The target is a DUF3109 family protein from Thermoprotei.

Target sequence: MSACPWYRDGFCTSPVHEVPTQDVVNKLQCLGGREVYSHCRYFREPAQVKEGGYDEFGKPFLMVHGLDRAPEIACEYVKVFKHEQGKYIAGCAVLGRFLGVHEVDTCSRFWRQCPFRRIGLSLGVQP

Starting binder, a 65-residue minibinder: SLRKILRIYRKISKKIRKIFMKLAEKAFKKGDYKKKIKILKIYKKIMNKLDEIFEKLIEKELASQ

Predicted starting complex, target first:
């Protein structure tokens, strides 16, 4: 049975919340499979993998940026693209550039503390 | 070796990111709109330059194999 991608460790980590919260967690909904959790008022579709349009982030270099699978990152500024060679690449809309594999790992784990994200929010940078 | 080149890239990239995350934190706390933009622009330029340098190093290494 699939769980909502935003439900983590008993908290709702939906990007609609300023901080993760337990106040809106409903196990019947959060753990009820896609047909149930996709109707949650706090559910947002994870960023869709795009097959083009990554030119705005510069030139991808797969040995540095290439990922074997599409990352699931809660940061609203992360964009994921499928490269023509079957790899995935991620970009940050605040930084305006592709992320190295090690940066993707950092964003996946520590997006809540990211000062670049905070600056993006304060400047009104569009996701 | 290719592995060594990539390891050095990641080490340098991590150091630069840590420095600029601290600068970004300070700019955010001060509410300095111009510095926020400047830090993002400088970080982008430095990282793009690093990527360009390492792309050439990697291509040279692949050509010598």
């Amino acid at each position: 049975m699939s769980a909502c991608p935003w439900y983590r460790d008993g908290f709702c980590t939906s990007p609609v919340h300023e901080v993760p919260t337990q106040d809106v967690v409903n196990k019947l909904q959060c753990l009820g499979g896609r047909e149930v959790y996709s109707h949650c008022r706090y559910f947002r579709e994870p960023a869709q993998v795009k097959e083009g349009g990554y030119d705005e982030f510069g030139k991808p270099f797969l040995m540095v940026h290439g990922l074997d699978r599409a990352p699931e990152i809660a940061c609203e500024y992360v964009k994921v693209f499928k490269h023509e060679q079957g790899k995935y690449i991620a970009g940050c809309a605040v930084l305006g550039r592709f992320l190295g594999v090690h940066e993707v790992d950092t964003c996946s784990r520590f997006w809540r503390q990211c000062p670049f994200r905070r600056i993006g929010l304060s400047l009104g940078v569009q996701p | 070796s290719l592995r060594k080149i990539l390891r050095i890239y990641r080490k340098i990239s991590k150091k630069i990111r840590k420095i600029f995350m601290k600068l970004a934190e300070k700019a955010f706390k001060k509410g300095d709109y111009k510095k926020k933009i400047k830090i993002l622009k400088i970080y982008k330029k430095i990282m793009n330059k690093l990527d360009e340098i390492f792309e050439k190093l990697i291509e040279k290494e692949l050509a010598s194999q």

All structures and changes in binding described here are predictions, not measurements.

The first variant pairs L6I in the binder's first helix with M47W in its second, and ranks worse than the starting sequence, which remains the parent. L6 packs against target M63 and M47 against target R97. The variant has no reliable pose, so we cannot tell whether the branched isoleucine or the bulky tryptophan is responsible.

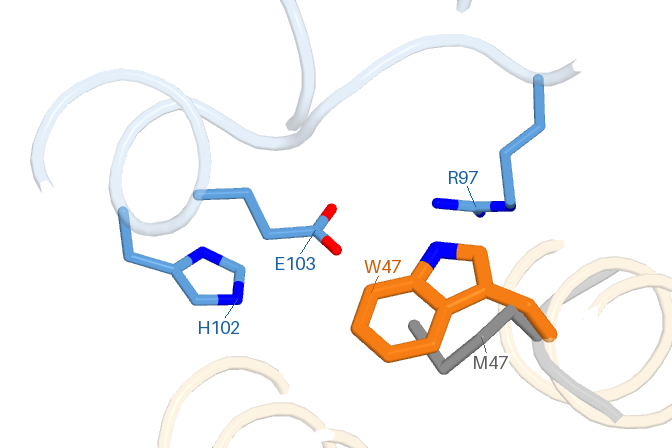
M47W, laid onto the parent's pose near target R97, H102 and E103, with the old side chain gray, the new one orange and target residues blue. Here and below, any dashes link polar atoms that lie close in one sampled model; the discussion ignores those that don't recur across predictions.

E55K, in the second helix, is predicted to weaken binding. The glutamate forms a salt bridge with target K59 and rests on target F61. A lysine would presumably repel K59, though the variant's placement is too uncertain to confirm this.

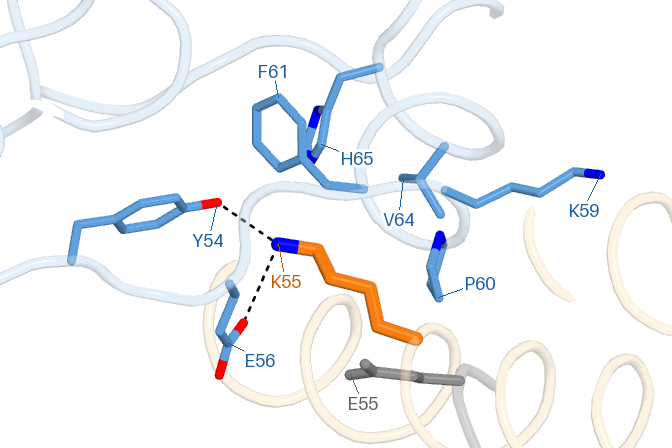
E55K, with target residues including E56, K59 and F61.

With M21E, in the first helix, computed binding goes up, and this variant becomes the parent sequence. Both side chains lie against target P115 and F116, so the contacts do not explain the gain. Glutamate may preserve that packing while offsetting some of the binder's abundant positive charge.

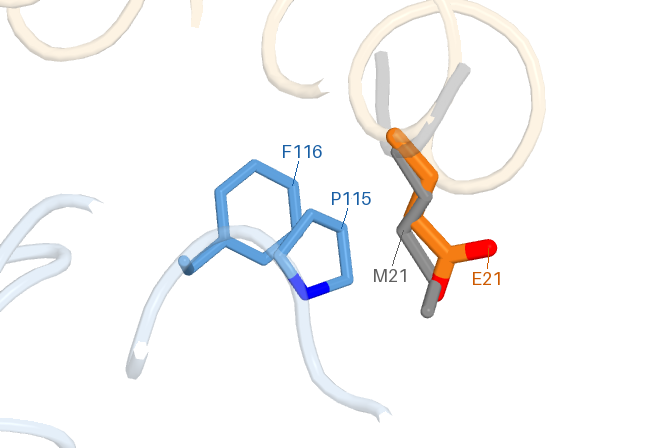
M21E beside target P115 and F116.

R17E, a turn earlier, is expected to reduce affinity sharply. The arginine packs on target F116 and pairs with target E103, despite the positive target R97 nearby. No dependable pose emerges for the variant, but replacing a salt bridge with two facing acids is a likely cause.

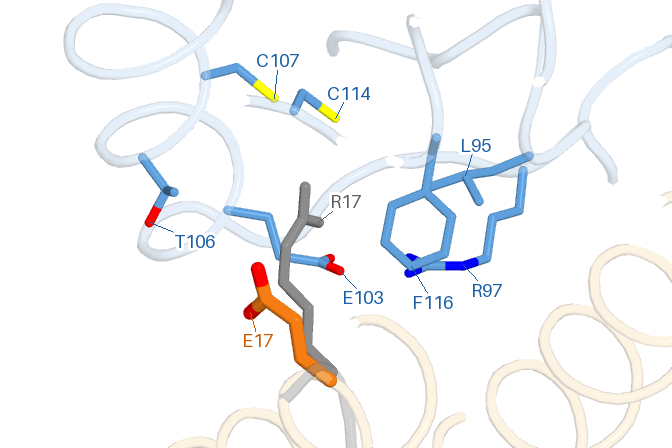
R17E among target residues including R97, E103 and F116.

Y9I and S13T together rank far worse. In the first helix, Y9 leans on target V64, while S13 hydrogen-bonds to target H102. Both replacements are β-branched, which helices tolerate less well, but the variant cannot be placed with confidence and neither edit can be singled out.

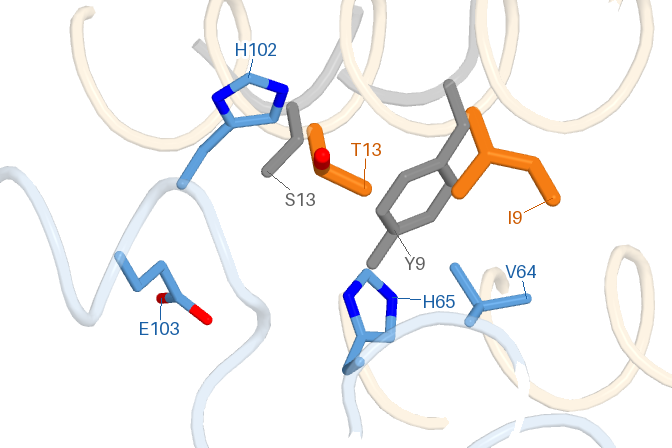
Y9I and S13T near target V64, H65, H102 and E103.

Predicted binding is improved by Y43F, which joins M21E in the parent sequence. This second-helix tyrosine packs on target L95 and F116 and hydrogen-bonds to target R97. Phenylalanine gives up the bond but packs against all of them, suggesting that the ring matters more than a hydroxyl that is costly to bury. Elsewhere, binder D51 gains a hydrogen bond to target H65, and binder I37 leaves target L123.

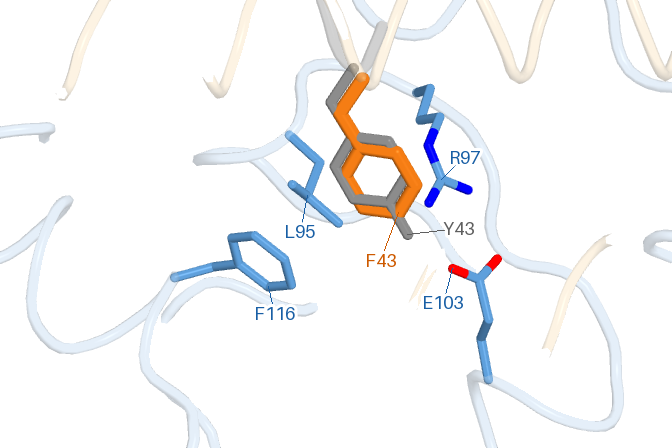
Y43F with target L95, R97, E103 and F116.

R17K makes computed binding go down steeply. Lysine retains the salt bridge to target E103 and the packing on target F116, although binder A24 slips off target P115. The local contacts do not account for the loss; perhaps arginine's flat guanidinium group fits here in a way an amine cannot.

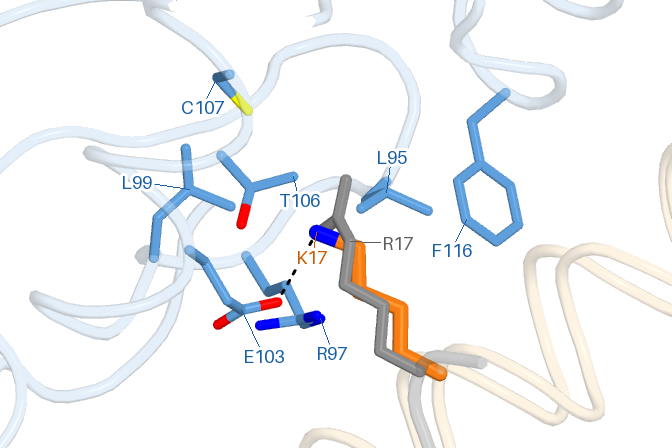
R17K with target residues including R97, E103 and F116.

The reversion E21M ranks far worse than the parent sequence. Methionine again covers target P115 and F116, and only a distant contact disappears, between binder I58 and target M63. The preference for glutamate thus holds alongside F43, still without a clear structural explanation.

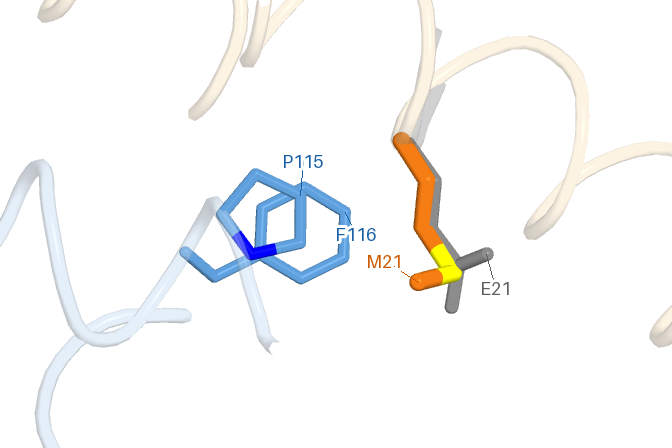
E21M against target P115 and F116.

Combining K14T with R17E is predicted to weaken binding greatly. K14 packs on target H102, which the shorter threonine only grazes. E17 sits close to the like-charged target E103, with the salt bridge and the packing on target F116 gone. R17E was already very unfavorable alone, so this says little about K14T.

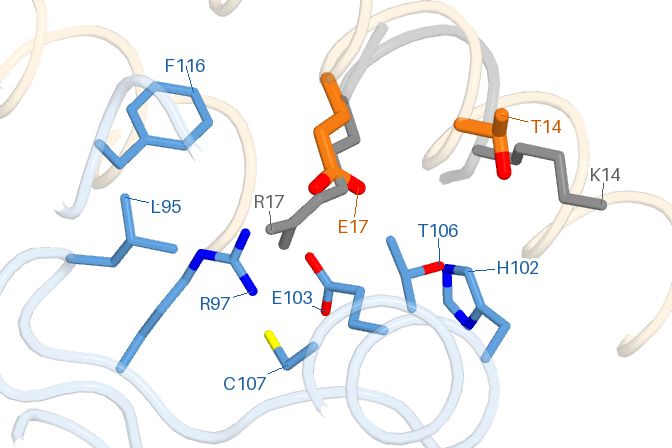
K14T and R17E near target residues including H102, E103 and F116.

For K44Q, in the second helix, predicted binding is strongly reduced. Glutamine still hydrogen-bonds to the backbone of target G96 but no longer packs against that residue. The bond alone seems insufficient, and lysine's length or charge may also count.

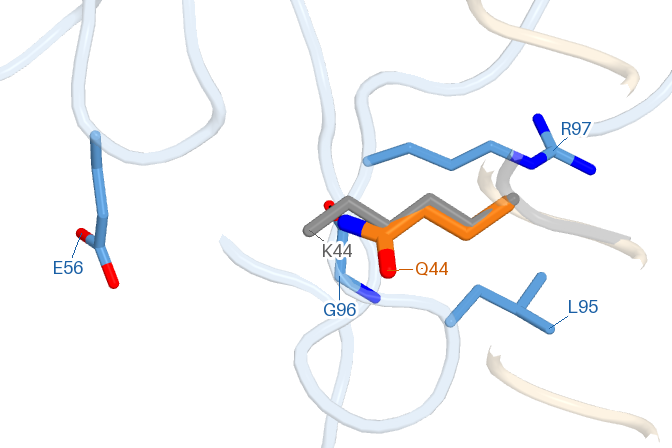
K44Q beside target E56, L95, G96 and R97.

E21D is expected to reduce affinity substantially. Aspartate keeps the charge and the contact with target P115 but falls short of target F116, which binder F20 also leaves. Taken with the methionine results, this suggests that position 21 needs both acidity and reach.

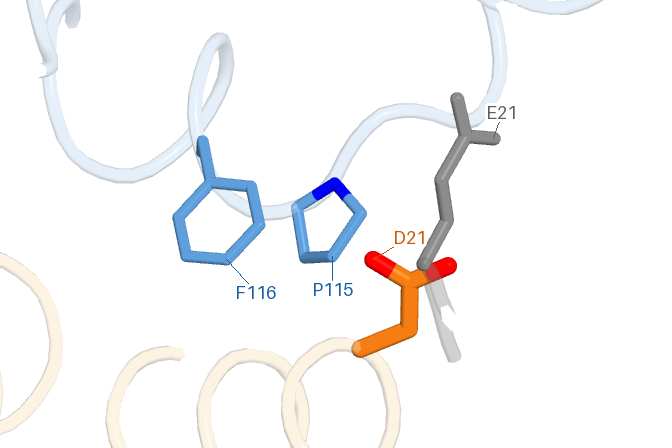
E21D next to target P115 and F116.

Computed binding goes down a long way with A24T. This first-helix alanine fits against target P115 and F116, where a larger, branched side chain may have no room. That remains an inference, since the variant yields no trustworthy pose.

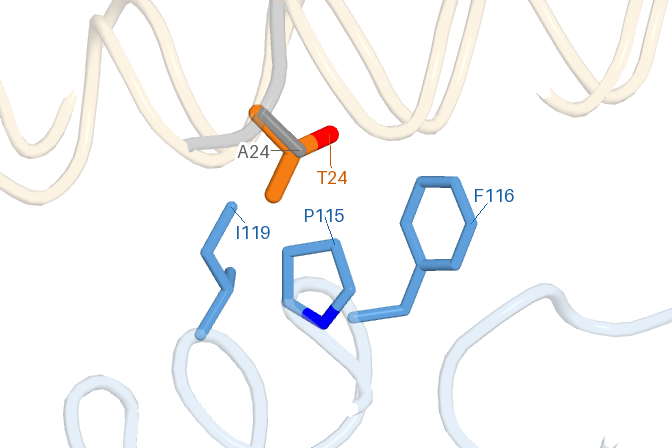
A24T, laid onto the parent's pose by target P115, F116 and I119.

R17I ranks worse. Isoleucine touches target E103 but cannot form the salt bridge, and it loses target F116. Its penalty is smaller than lysine's, so charge alone cannot explain this position; the preference appears to be for arginine itself.

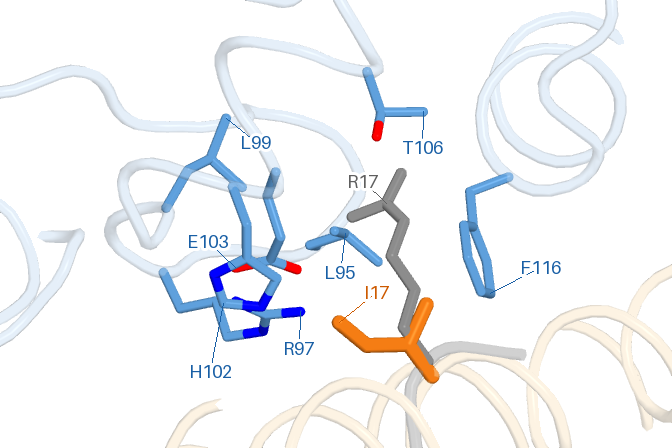
R17I among target residues including R97, E103 and F116.

E25M, further along the first helix, is predicted to weaken binding markedly. The glutamate's salt bridge to target R118 gives way to methionine packing on target P115 and R118. Nonpolar contact is apparently a poor substitute for pairing with this charge.

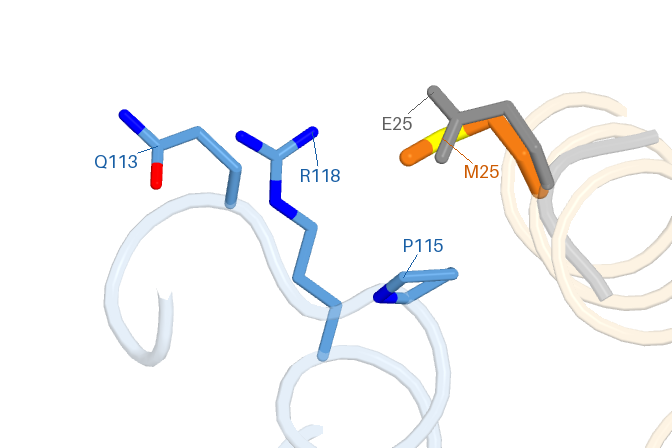
E25M with target Q113, P115 and R118.

When F43M and E55K are made together, predicted binding is reduced. The binder adopts another pose, in which M43 has no consistent partner and K55 lies on target P115 and F116, having left target K59 and F61. With the whole interface rearranged, the effect of losing the ring cannot be separated from that of reversing the charge.

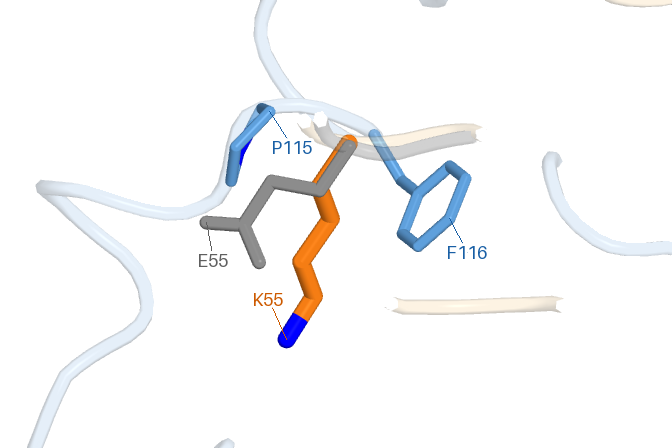
E55K near target P115 and F116, with the old binder laid onto the new pose.

K36Q with E59L, both in the second helix, is expected to enhance affinity, and both edits enter the parent sequence. Q36 keeps lysine's contact with target I119 but loses its packing on target L123 and its hydrogen bond to target S122. Where E59 had no stable partner, L59 settles against target R8, F11, T13 and P20, and binder E55 gains a salt bridge to R8. Leucine covering this partly hydrophobic loop surface is a plausible source of the gain, but neither edit is tested alone.

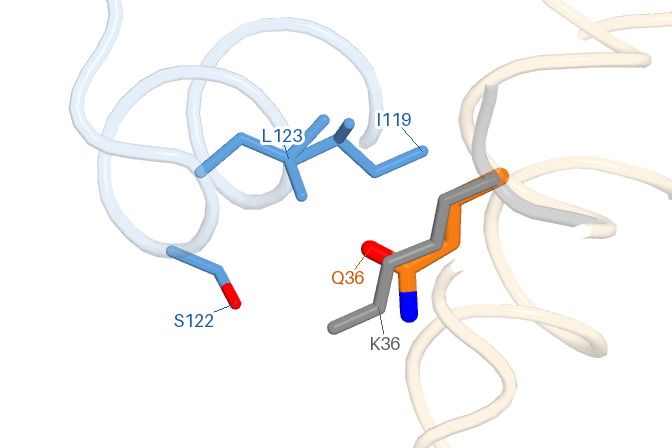
K36Q by target I119, S122 and L123, with the old binder laid onto the new pose.

With K44V, computed binding goes down. Valine's side chain cannot hydrogen-bond to the backbone of target G96, and it meets target V64 instead as the binder shifts. Binder E55 also loses its packing on target R8 and F61, so the lysine may help hold the helix in register.

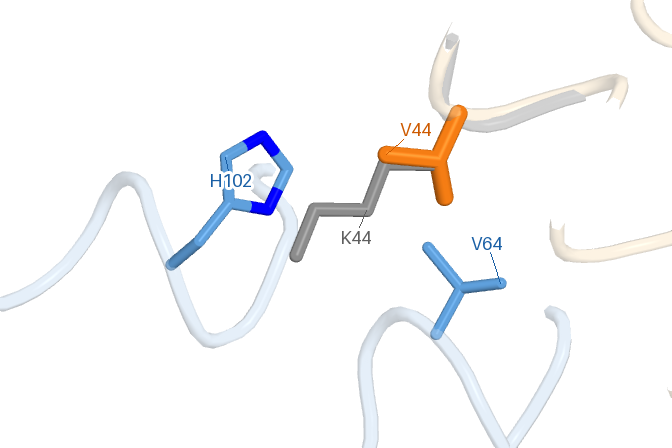
K44V near target V64 and H102, with the old binder laid onto the new pose.

E55Y ranks far worse. The glutamate now bridges target R8 and K59, which a neutral ring cannot do, and the tyrosine ends up on target P115 and F116 in a different binding mode. Every variant replacing E55 loses or changes the pose, suggesting that this acid helps orient the binder.

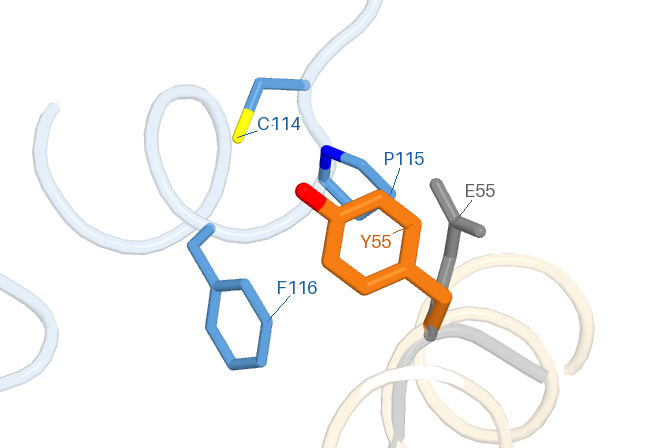
E55Y near target C114, P115 and F116, with the old binder laid onto the new pose.

The best design carries M21E, K36Q, Y43F and E59L. It ranks far better than the start, and its interface is predicted with confidence.

Final binder: SLRKILRIYRKISKKIRKIFEKLAEKAFKKGDYKKQIKILKIFKKIMNKLDEIFEKLILKELASQ

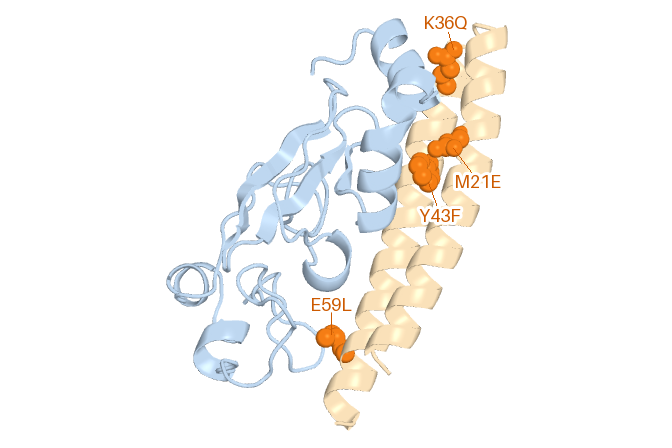
The final complex, with the target pale blue, the binder pale orange and side chains that differ from the start as orange spheres.

For this target, the predictions favor close packing flanked by specific charge pairs. On the binder's first helix, that means arginine at 17 for target E103 and F116, glutamate at 21 and a small alanine at 24 against target P115 and F116, and glutamate at 25 for target R118. Y9 and S13, facing target V64 and H102, are best retained, though they are only tested together.

On the second helix, they favor phenylalanine at 43 against target L95, lysine at 44 reaching the backbone of target G96, and glutamate at 55 for target R8 and K59. Leucine at 59, on the target surface around F11 and P20, is favored in company with glutamine at 36. The changes to avoid are reversing or removing the paired charges, enlarging position 24, and assuming that a similar residue will do: R17K, E21D and K44Q each carry a large predicted cost.